Antibody substitutions against a Wolbachia BRCT domain-containing protein

A lysine on a strand stood at the center of the modelled binding site on this target, a BRCT domain-containing protein from Wolbachia. In the starting complex with an antibody Fv, it met two acidic side chains, a tyrosine and an isoleucine. All structures and binding outcomes here were predicted by computer, and none was measured.

Target sequence: MKHRLKIEPVSANVSNSIFNGKTVVFTGKLSRDRKEMQAEAESLGGIVSSSVSNKTNFVVVGEKPGSKYKKAVELGVKILSEEKWLCLLSS

Starting design: VH: QVQLVQSGAEVKKPGSSVKVSCKASGYTFTTYWMSWVRQAPGQGLEWMGRIKPSSGDTNYAQKFQGRVTITADKSTSTAYMELSSLRSEDTAVYYCARMSQDKLNSYFFEYWGQGTTVTVSS VL: QSVLTQPPSASGTPGQRVTISCSGSSSNPASIEFNWYQQLPGTAPKLLIYDDSKRPRGVPDRFSGSKSGTSASLAISGLQSEDEADYYCAADDIIRDTWVFGGGIKLTVL

Co-folded model of the target and the binder:
């Protein structure tokens, strides 16, 4: 049950987060400040990337997304609306 | 129109392996994950694992880790599931199912193959 | 590692509304997305509900899904004899990329 890695030390939020080690790409027009959303993901141990690869865990999509959304579909990367992403953060 | 056509029924002995195929048509094969789900007689559905054909990346359910190998051939748009060290409890119908994703949120198994019956008996 | 629990059977009469349930557990309920599948005898499963409550095209609106915490419900209103089938919930843990099906529930239309 315990699956602690030898990854030390980060803030308590980062080390206990379900987002720790998860790679996230944001694309499209977001309703919240993109830099704030990116900083929130990073504070929980998420890895924000500017490009989509098959190692990407989530692509968070705002309105009228461009090539990153198309790449996520092509690669089968999990796509989340901004609203769903924010719900996941508040849990 | 999306179609998933699976290989025919198999009868196998304990300790052997089976490899089931799933030929896809009607969509861009490399765009979507393909999952394998089995159903023993009179029992429920059991997710076995999935493959992303573009990269060959796989995820397997822990129960099948080490016995299942899922592969894809992009040139023929065909996914394969191989289950080794067969036991009688592996007798089941095996389905391939394409994982679809709506624009904004979730994966779901929208398209299913017709199923392949694998019988393991001595 | 998740387990989804469904009662083994349910029944109803034509025209009634029946609700069938699916119980699971998770430390983060928002990370779990429920699907519902109908399986008629001798056929592959058919998607009824995804993302807890959404219907794909071609599924009548008398099928509705909902989620409460780590549990899900499928409601079938205006029950018809052709609704007699097995019904499976499934959960996608969208953070952990894992899937599980419930044990299934046989719905009998009396």
């Amino acid at each position: 049950m315990k699956h602690r890695l030898k990854i030390e030390p980060v803030s308590a939020n980062v080390s206990n987060s379900i987002f720790n080690g998860k790679t996230v790409v944001f694309t499209g027009k977001l309703s919240r400040d993109r830099k704030e959303m990116q900083a929130e993901a990073e504070s929980l141990g998420g890895i924000v990337s500017s490009s989509v690869s098959n190692k990407t865990n989530f692509v968070v999509v705002g309105e009228k997304p461009g090539s990153k959304y198309k790449k996520a579909v092509e690669l089968g990367v999990k796509i989340l609306s901004e609203e769903k992403w924010l719900c996941l953060l508040s849990s | 129109q999306v179609q998933l056509v699976q290989s025919g029924a198999e009868v196998k002995k304990p300790g052997s392996s089976v490899k089931v195929s799933c030929k896809a048509s009607g969509y861009t094969f490399t765009t979507y994950w393909m999952s394998w789900v089995r159903q023993a007689p009179g029992q429920g559905l059991e997710w076995m694992g999935r493959i992303k054909p573009s990269s060959g990346d796989t995820n397997y359910a822990q129960k099948f880790q080490g016995r299942v190998t899922i592969t894809a051939d992009k040139s023929t748009s065909t996914a394969y599931m191989e289950l080794s060290s067969l036991r009688s409890e592996d007798t089941a119908v095996y389905y391939c199912a394409r994982m679809s994703q709506d624009k904004l949120n979730s994966y779901f198994f929208e398209y299913w193959g017709q199923g392949t019956t694998v019988t393991v008996s001595s | 590692q998740s387990v989804l629990t469904q009662p083994p059977s349910a029944s109803g009469t034509p025209g009634q509304r029946v609700t069938i349930s699916c119980s699971g557990s998770s430390s983060n309920p928002a990370s779990i997305e429920f699907n519902w599948y109908q399986q008629l005898p001798g056929t592959a499963p058919k998607l009824l509900i995804y993302d807890d409550s959404k219907r794909p095209r071609g599924v009548p609106d008398r099928f509705s899904g909902s989620k409460s915490g780590t549990s899900a419900s499928l409601a079938i209103s205006g029950l018809q004899s052709e609704d007699e089938a097995d019904y499976y919930c499934a959960a996608d843990d969208i953070i952990r990329d894992t899937w599980v099906f419930g044990g299934g529930i046989k719905l009998t239309v009396l």

Residues are numbered sequentially along each chain, and those labelled heavy-chain or light-chain belong to the antibody. Each variant was built on, and compared with, the current lead, meaning the best design up to that point.

The first variant paired light-chain N28Q and I94M, and it performed about as well as the starting design in silico. The glutamine still rested against target Ser91 but lost the hydrogen bond to it. The methionine kept target Leu88, exchanged Lys78 and Lys84 for Ile18, and bonded to Lys22 through its backbone. Gains and losses may have cancelled, and neither substitution was kept.

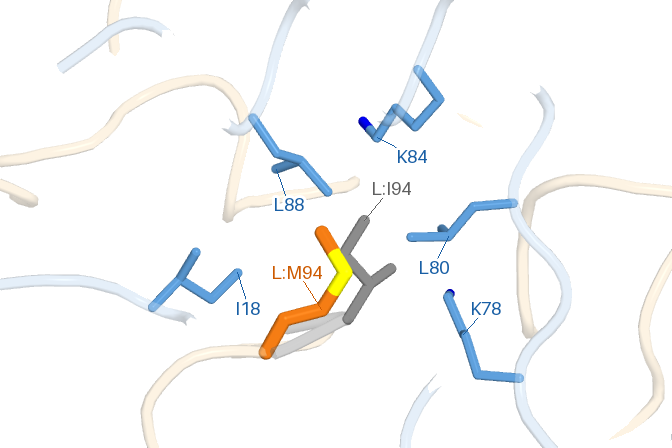
Light-chain I94M near target Ile18, Lys78, Lys84 and Leu88, with the old side chain gray, the new one orange and target residues blue. Each close-up shows one of several predicted models, with close polar atoms joined by dashes; the text follows the consensus of the predictions, so the two can differ.

With heavy-chain Q101E and S106D, the design underperformed the current lead in silico. The glutamine had hydrogen-bonded to the backbone of target Val77 and lain against Ile79, while the serine only grazed Lys78. The variant could not be placed reliably, so its contacts were unknown, but adding acids near a lysine was evidently not enough. Both were dropped.

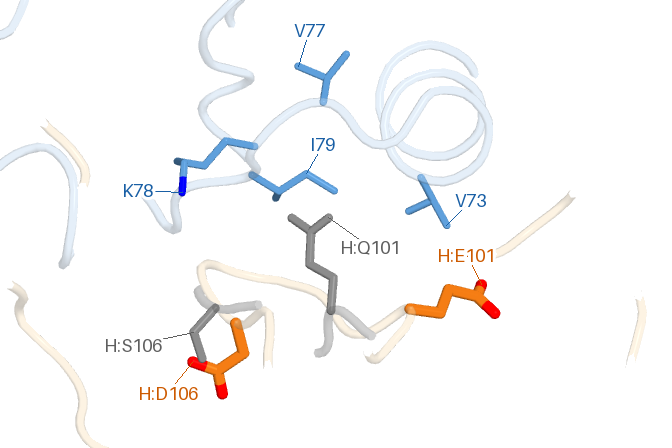
Heavy-chain Q101E and S106D with target Val73, Val77, Lys78 and Ile79.

Heavy-chain Y107P, tried alone, underperformed in silico and was discarded. The tyrosine had pressed against target Lys78 and hydrogen-bonded to the backbone of Gly76 and Lys78. No dependable complex emerged with proline, which lacks the aromatic ring and hydroxyl and may also have distorted the CDR-H3 loop.

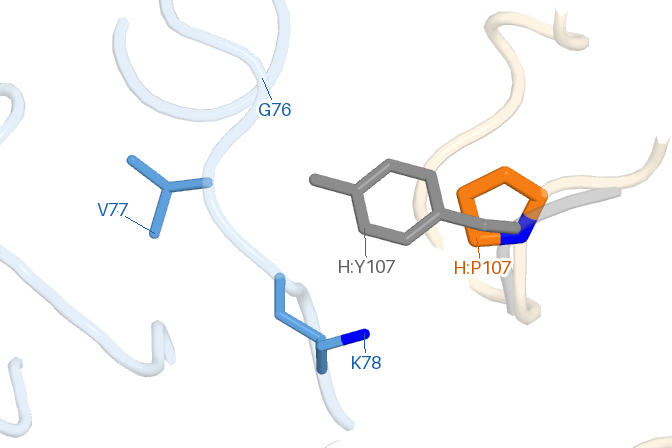
Heavy-chain Y107P beside target Gly76, Val77 and Lys78.

Next came heavy-chain L104I with light-chain A30S, a pair that outperformed the current lead in silico. The leucine had made a backbone-to-backbone hydrogen bond with target Ser81, whereas isoleucine nestled against the strand residues Val61, Ile79, Leu80 and Ser81. Next door, heavy-chain Asn105 gained a backbone pairing with target Ile79. The serine gave up alanine's contacts with target Lys84 and Leu88. Isoleucine, whose branched shape suits extended backbones, seemed the likelier contributor, though it was not tested alone. Both substitutions were carried forward.

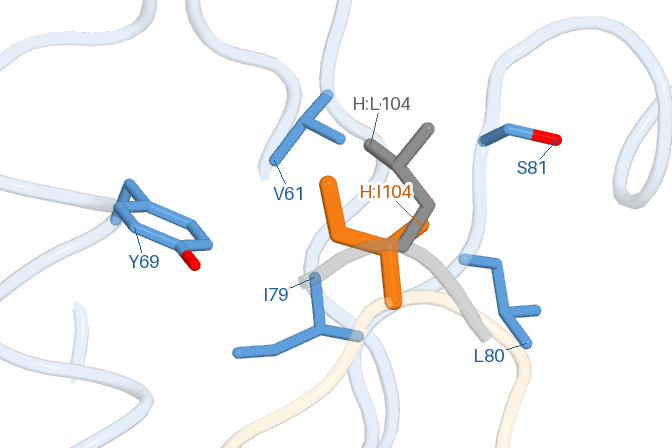
Heavy-chain L104I with target Val61, Ile79, Leu80 and Ser81.

Combining heavy-chain Q101E and N105G gave a variant that underperformed by a wide margin in silico. In the lead, the glutamine touched target Gly76, while the asparagine hydrogen-bonded to Ile79 and Ser81 and leaned on Lys84. Glycine may have loosened this stretch of CDR-H3, but the variant's placement was uncertain and the glutamate could have shared the blame. The lead stayed unchanged.

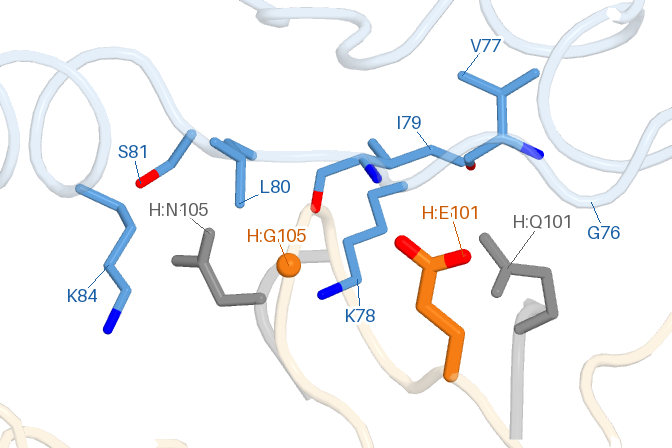
Heavy-chain N105G and Q101E, laid onto the earlier design's pose, with target Gly76 through Ser81 and Lys84.

Heavy-chain N105V on its own greatly underperformed in silico and was also set aside. No trustworthy pose showed what replaced the asparagine's bonds to target Ile79 and Ser81. Valine's side chain cannot form hydrogen bonds, so it may have been ill suited to a spot beside a serine and a lysine.

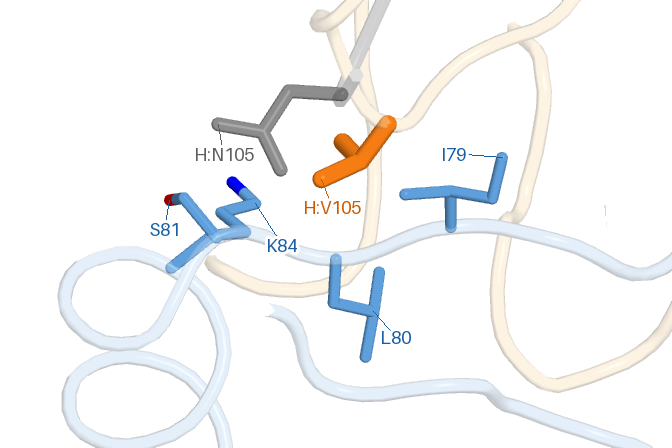
Heavy-chain N105V near target Ile79, Leu80, Ser81 and Lys84.

Heavy-chain K52R, a single substitution in CDR-H2, greatly outperformed the current lead in silico. Lysine had only brushed the target around Asn54 and Gly76, but arginine hydrogen-bonded to the backbone of Asn54 and Thr56. Heavy-chain Ser54 also gained bonds to target Asn54 and Leu75, and heavy-chain Trp33 settled against target Lys78. Since the charge was unchanged, the benefit probably came from arginine's broad guanidinium group, which can reach several carbonyl oxygens at once. It joined the lead.

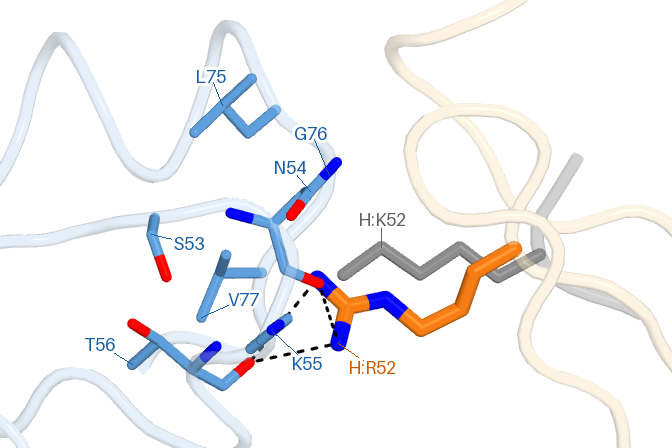
Heavy-chain K52R with target Asn54, Thr56, Leu75 and Gly76.

The variant carrying heavy-chain T31N and K103S underperformed heavily in silico. Asparagine turned a glancing contact into packing and a hydrogen bond with the backbone of target Glu74, and serine lost only a faint touch on Tyr69. These local changes did not explain the result, although elsewhere heavy-chain Trp33 came away from target Lys78. Neither substitution was retained.

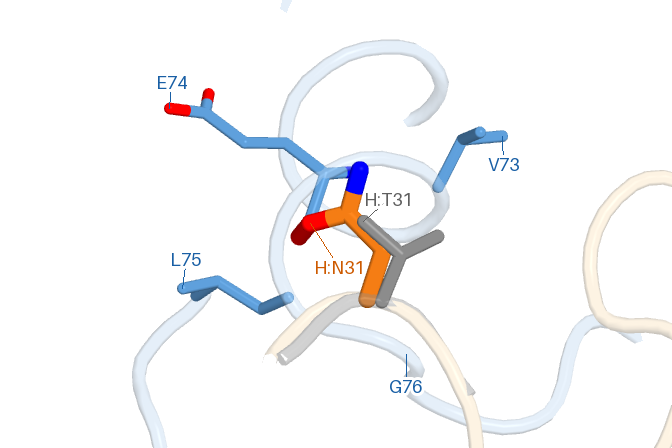
Heavy-chain T31N beside target Val73, Glu74, Leu75 and Gly76.

When heavy-chain Y107T accompanied light-chain I95L, the design sharply underperformed in silico. Threonine preserved neither the tyrosine's packing against target Lys78 nor its bond to the Ile79 backbone. Leucine still met target Ile18, Phe19 and Leu88, but lost Phe58 and the backbone bond to Lys22. Either loss of fit could have mattered, and the pair was rejected.

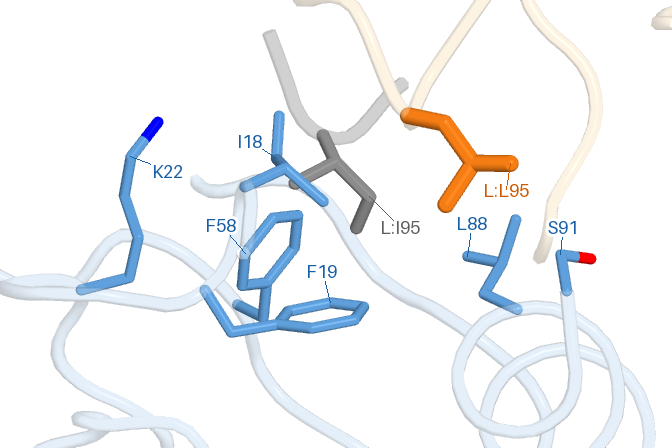
Light-chain I95L with target Ile18, Phe19, Lys22, Phe58 and Leu88.

Light-chain S30Y, E33R and I95P together underperformed the current lead by a large margin in silico. Tyrosine added contacts with target Lys84 and Cys87, but arginine replaced a salt bridge to Lys84 with a nearby positive charge. Proline held target Ile18 and Leu88 while losing Phe19, Phe58 and Lys22. Repulsion and thinner hydrophobic packing plausibly outweighed any gain, and none was adopted.

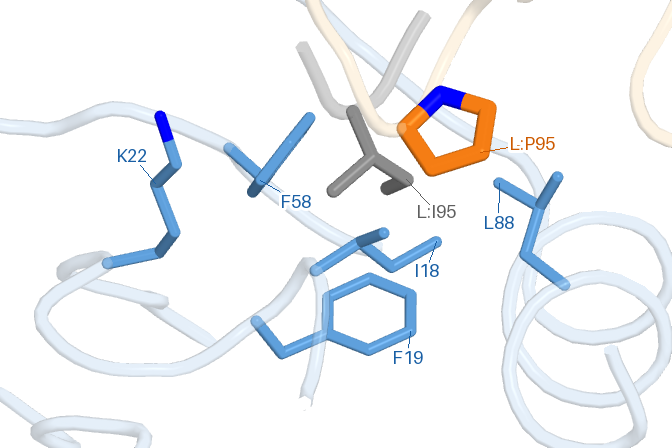
Light-chain I95P near target Ile18, Phe19, Lys22, Phe58 and Leu88.

Heavy-chain S54D plus I104V strongly underperformed in silico. Valine reached the same four target residues as isoleucine, whereas aspartate lost the serine's bonds to target Asn54 and Leu75. Heavy-chain Arg52 also shifted from target Asn54 and Thr56 toward Glu74 and Leu75. This suggested a disrupted CDR-H2 network, without excluding a cost from the smaller valine. The lead stood.

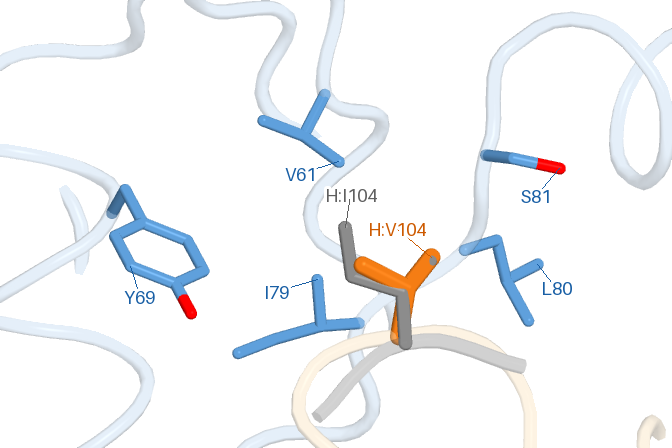
Heavy-chain I104V with target Val61, Ile79, Leu80 and Ser81.

Pairing heavy-chain T31S with M99E produced a variant that outperformed the current lead in silico. Both original residues had scarcely reached the target. Serine now hydrogen-bonded to the backbone of target Glu74, and glutamate formed a salt bridge with Lys78. These additions apparently outweighed some lost packing on target Lys78 and Phe19, and both entered the lead with their separate shares unknown.

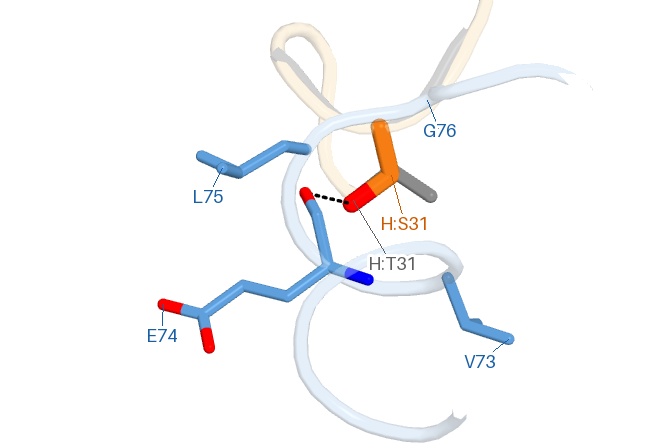
Heavy-chain T31S beside target Val73, Glu74, Leu75 and Gly76.

Heavy-chain Y107D with light-chain S30D underperformed in silico. The heavy-chain aspartate made a salt bridge to target Lys78, at the price of the tyrosine's packing and its bond to Ile79. The light-chain aspartate lost a slight contact with target Cys87. A ring along the lysine may have been worth more than another charge beside it, and neither aspartate was kept.

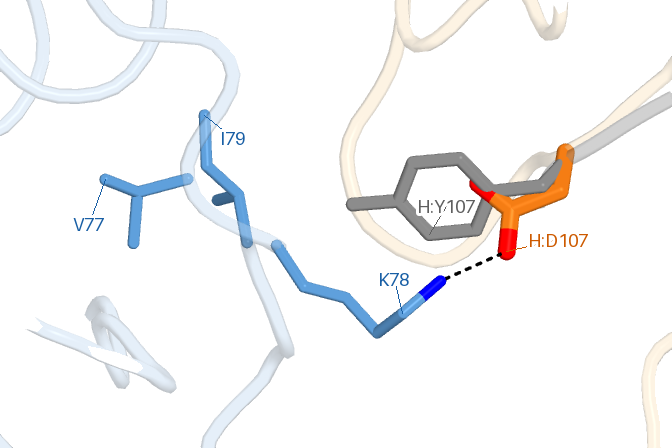
Heavy-chain Y107D with target Val77, Lys78 and Ile79.

A variant with heavy-chain N105S and light-chain D92P roughly matched the current lead in silico. Serine reproduced the asparagine's contacts with target Ile79, Ser81 and Lys84. Proline gave up a salt bridge to target Lys78, and heavy-chain Glu99 lost its own. New heavy-chain hydrogen bonds to target Val73 and Asn54 may have compensated. The lead was not replaced.

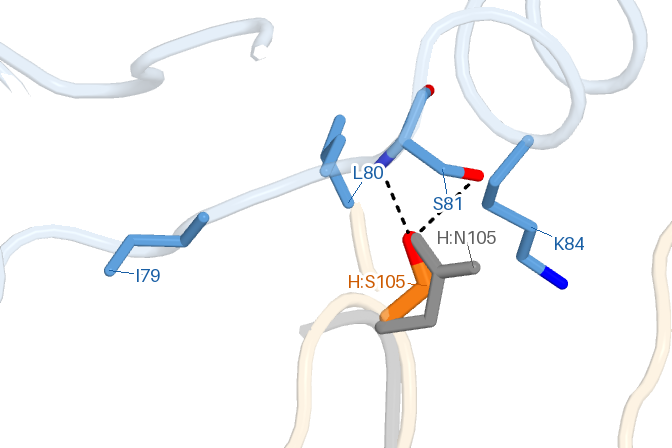
Heavy-chain N105S near target Ile79, Leu80, Ser81 and Lys84.

Heavy-chain S31F, joined by light-chain E33R and D92G, underperformed severely in silico and was not carried forward. The replaced residues had supplied, respectively, a bond to the backbone of target Glu74 and salt bridges to Lys84 and Lys78. Removing both acids while adding a positive charge was a plausible cause, but there was no reliable structure to confirm it.

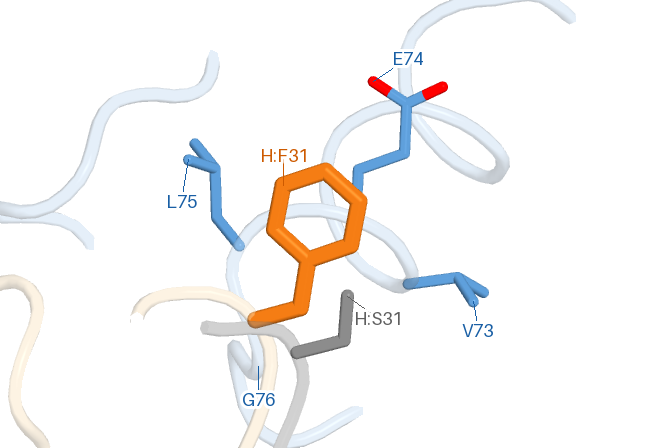
Heavy-chain S31F beside target Val73, Glu74, Leu75 and Gly76.

With heavy-chain N105T and light-chain N28R and D92E, the design outperformed the current lead in silico. Threonine retained only a light touch on target Ile79, arginine traded hydrogen bonds with target Cys87 and Ser90 for packing against Ser91, and glutamate preserved the bridge to Lys78. Those contacts alone did not explain the improvement. It may have arisen elsewhere, as heavy-chain Trp33 returned to target Lys78 and heavy-chain Arg52 and Ser54 gained bonds to target Asn54. All three substitutions were kept.

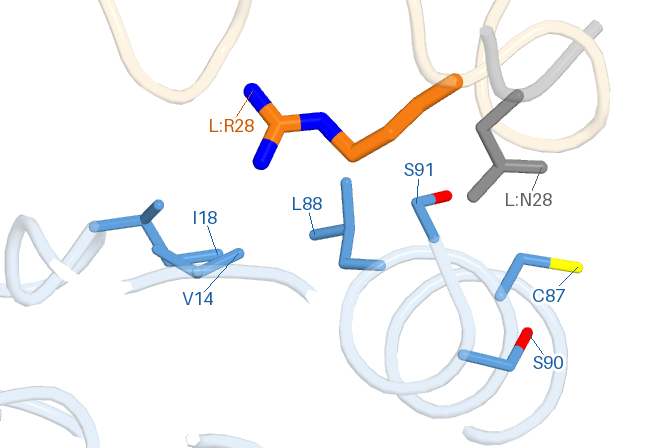
Light-chain N28R with target Cys87, Leu88, Ser90 and Ser91.

This variant was the best overall and far outperformed the starting design in silico. It carried heavy-chain T31S, K52R, M99E, L104I and N105T, and light-chain N28R, A30S and D92E.

Final design: VH: QVQLVQSGAEVKKPGSSVKVSCKASGYTFTSYWMSWVRQAPGQGLEWMGRIRPSSGDTNYAQKFQGRVTITADKSTSTAYMELSSLRSEDTAVYYCARESQDKITSYFFEYWGQGTTVTVSS VL: QSVLTQPPSASGTPGQRVTISCSGSSSRPSSIEFNWYQQLPGTAPKLLIYDDSKRPRGVPDRFSGSKSGTSASLAISGLQSEDEADYYCAAEDIIRDTWVFGGGIKLTVL

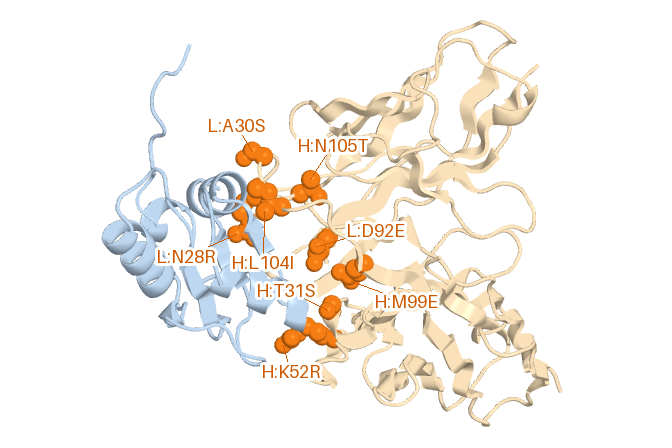
The whole final complex, with the target pale blue, the binder pale orange and side chains that differ from the start as orange spheres.

The predictions favored a binder that met target Lys78 with both acids and aromatic rings: glutamates at heavy-chain 99 and light-chain 92, alongside heavy-chain Trp33 and Tyr107. Light-chain Glu33 and Asp97 answered target Lys84 and Lys22. The clearest single preference was arginine at heavy-chain 52, which bonded to the target's Asn54 loop together with heavy-chain Ser54. Isoleucines covered the hydrophobic surfaces, with heavy-chain 104 at target Ile79 and light-chain 94 and 95 across target Ile18, Phe19, Phe58 and Leu88. Small polar residues suited heavy-chain 31 and 105, with serine at the former and asparagine, serine or threonine at the latter.

The predictions disfavored valine at heavy-chain 105 and every tested replacement of heavy-chain Tyr107. On the weaker evidence of combined substitutions, they also argued against arginine at light-chain 33, acids at heavy-chain 54 or 101, and reshaping light-chain Ile95.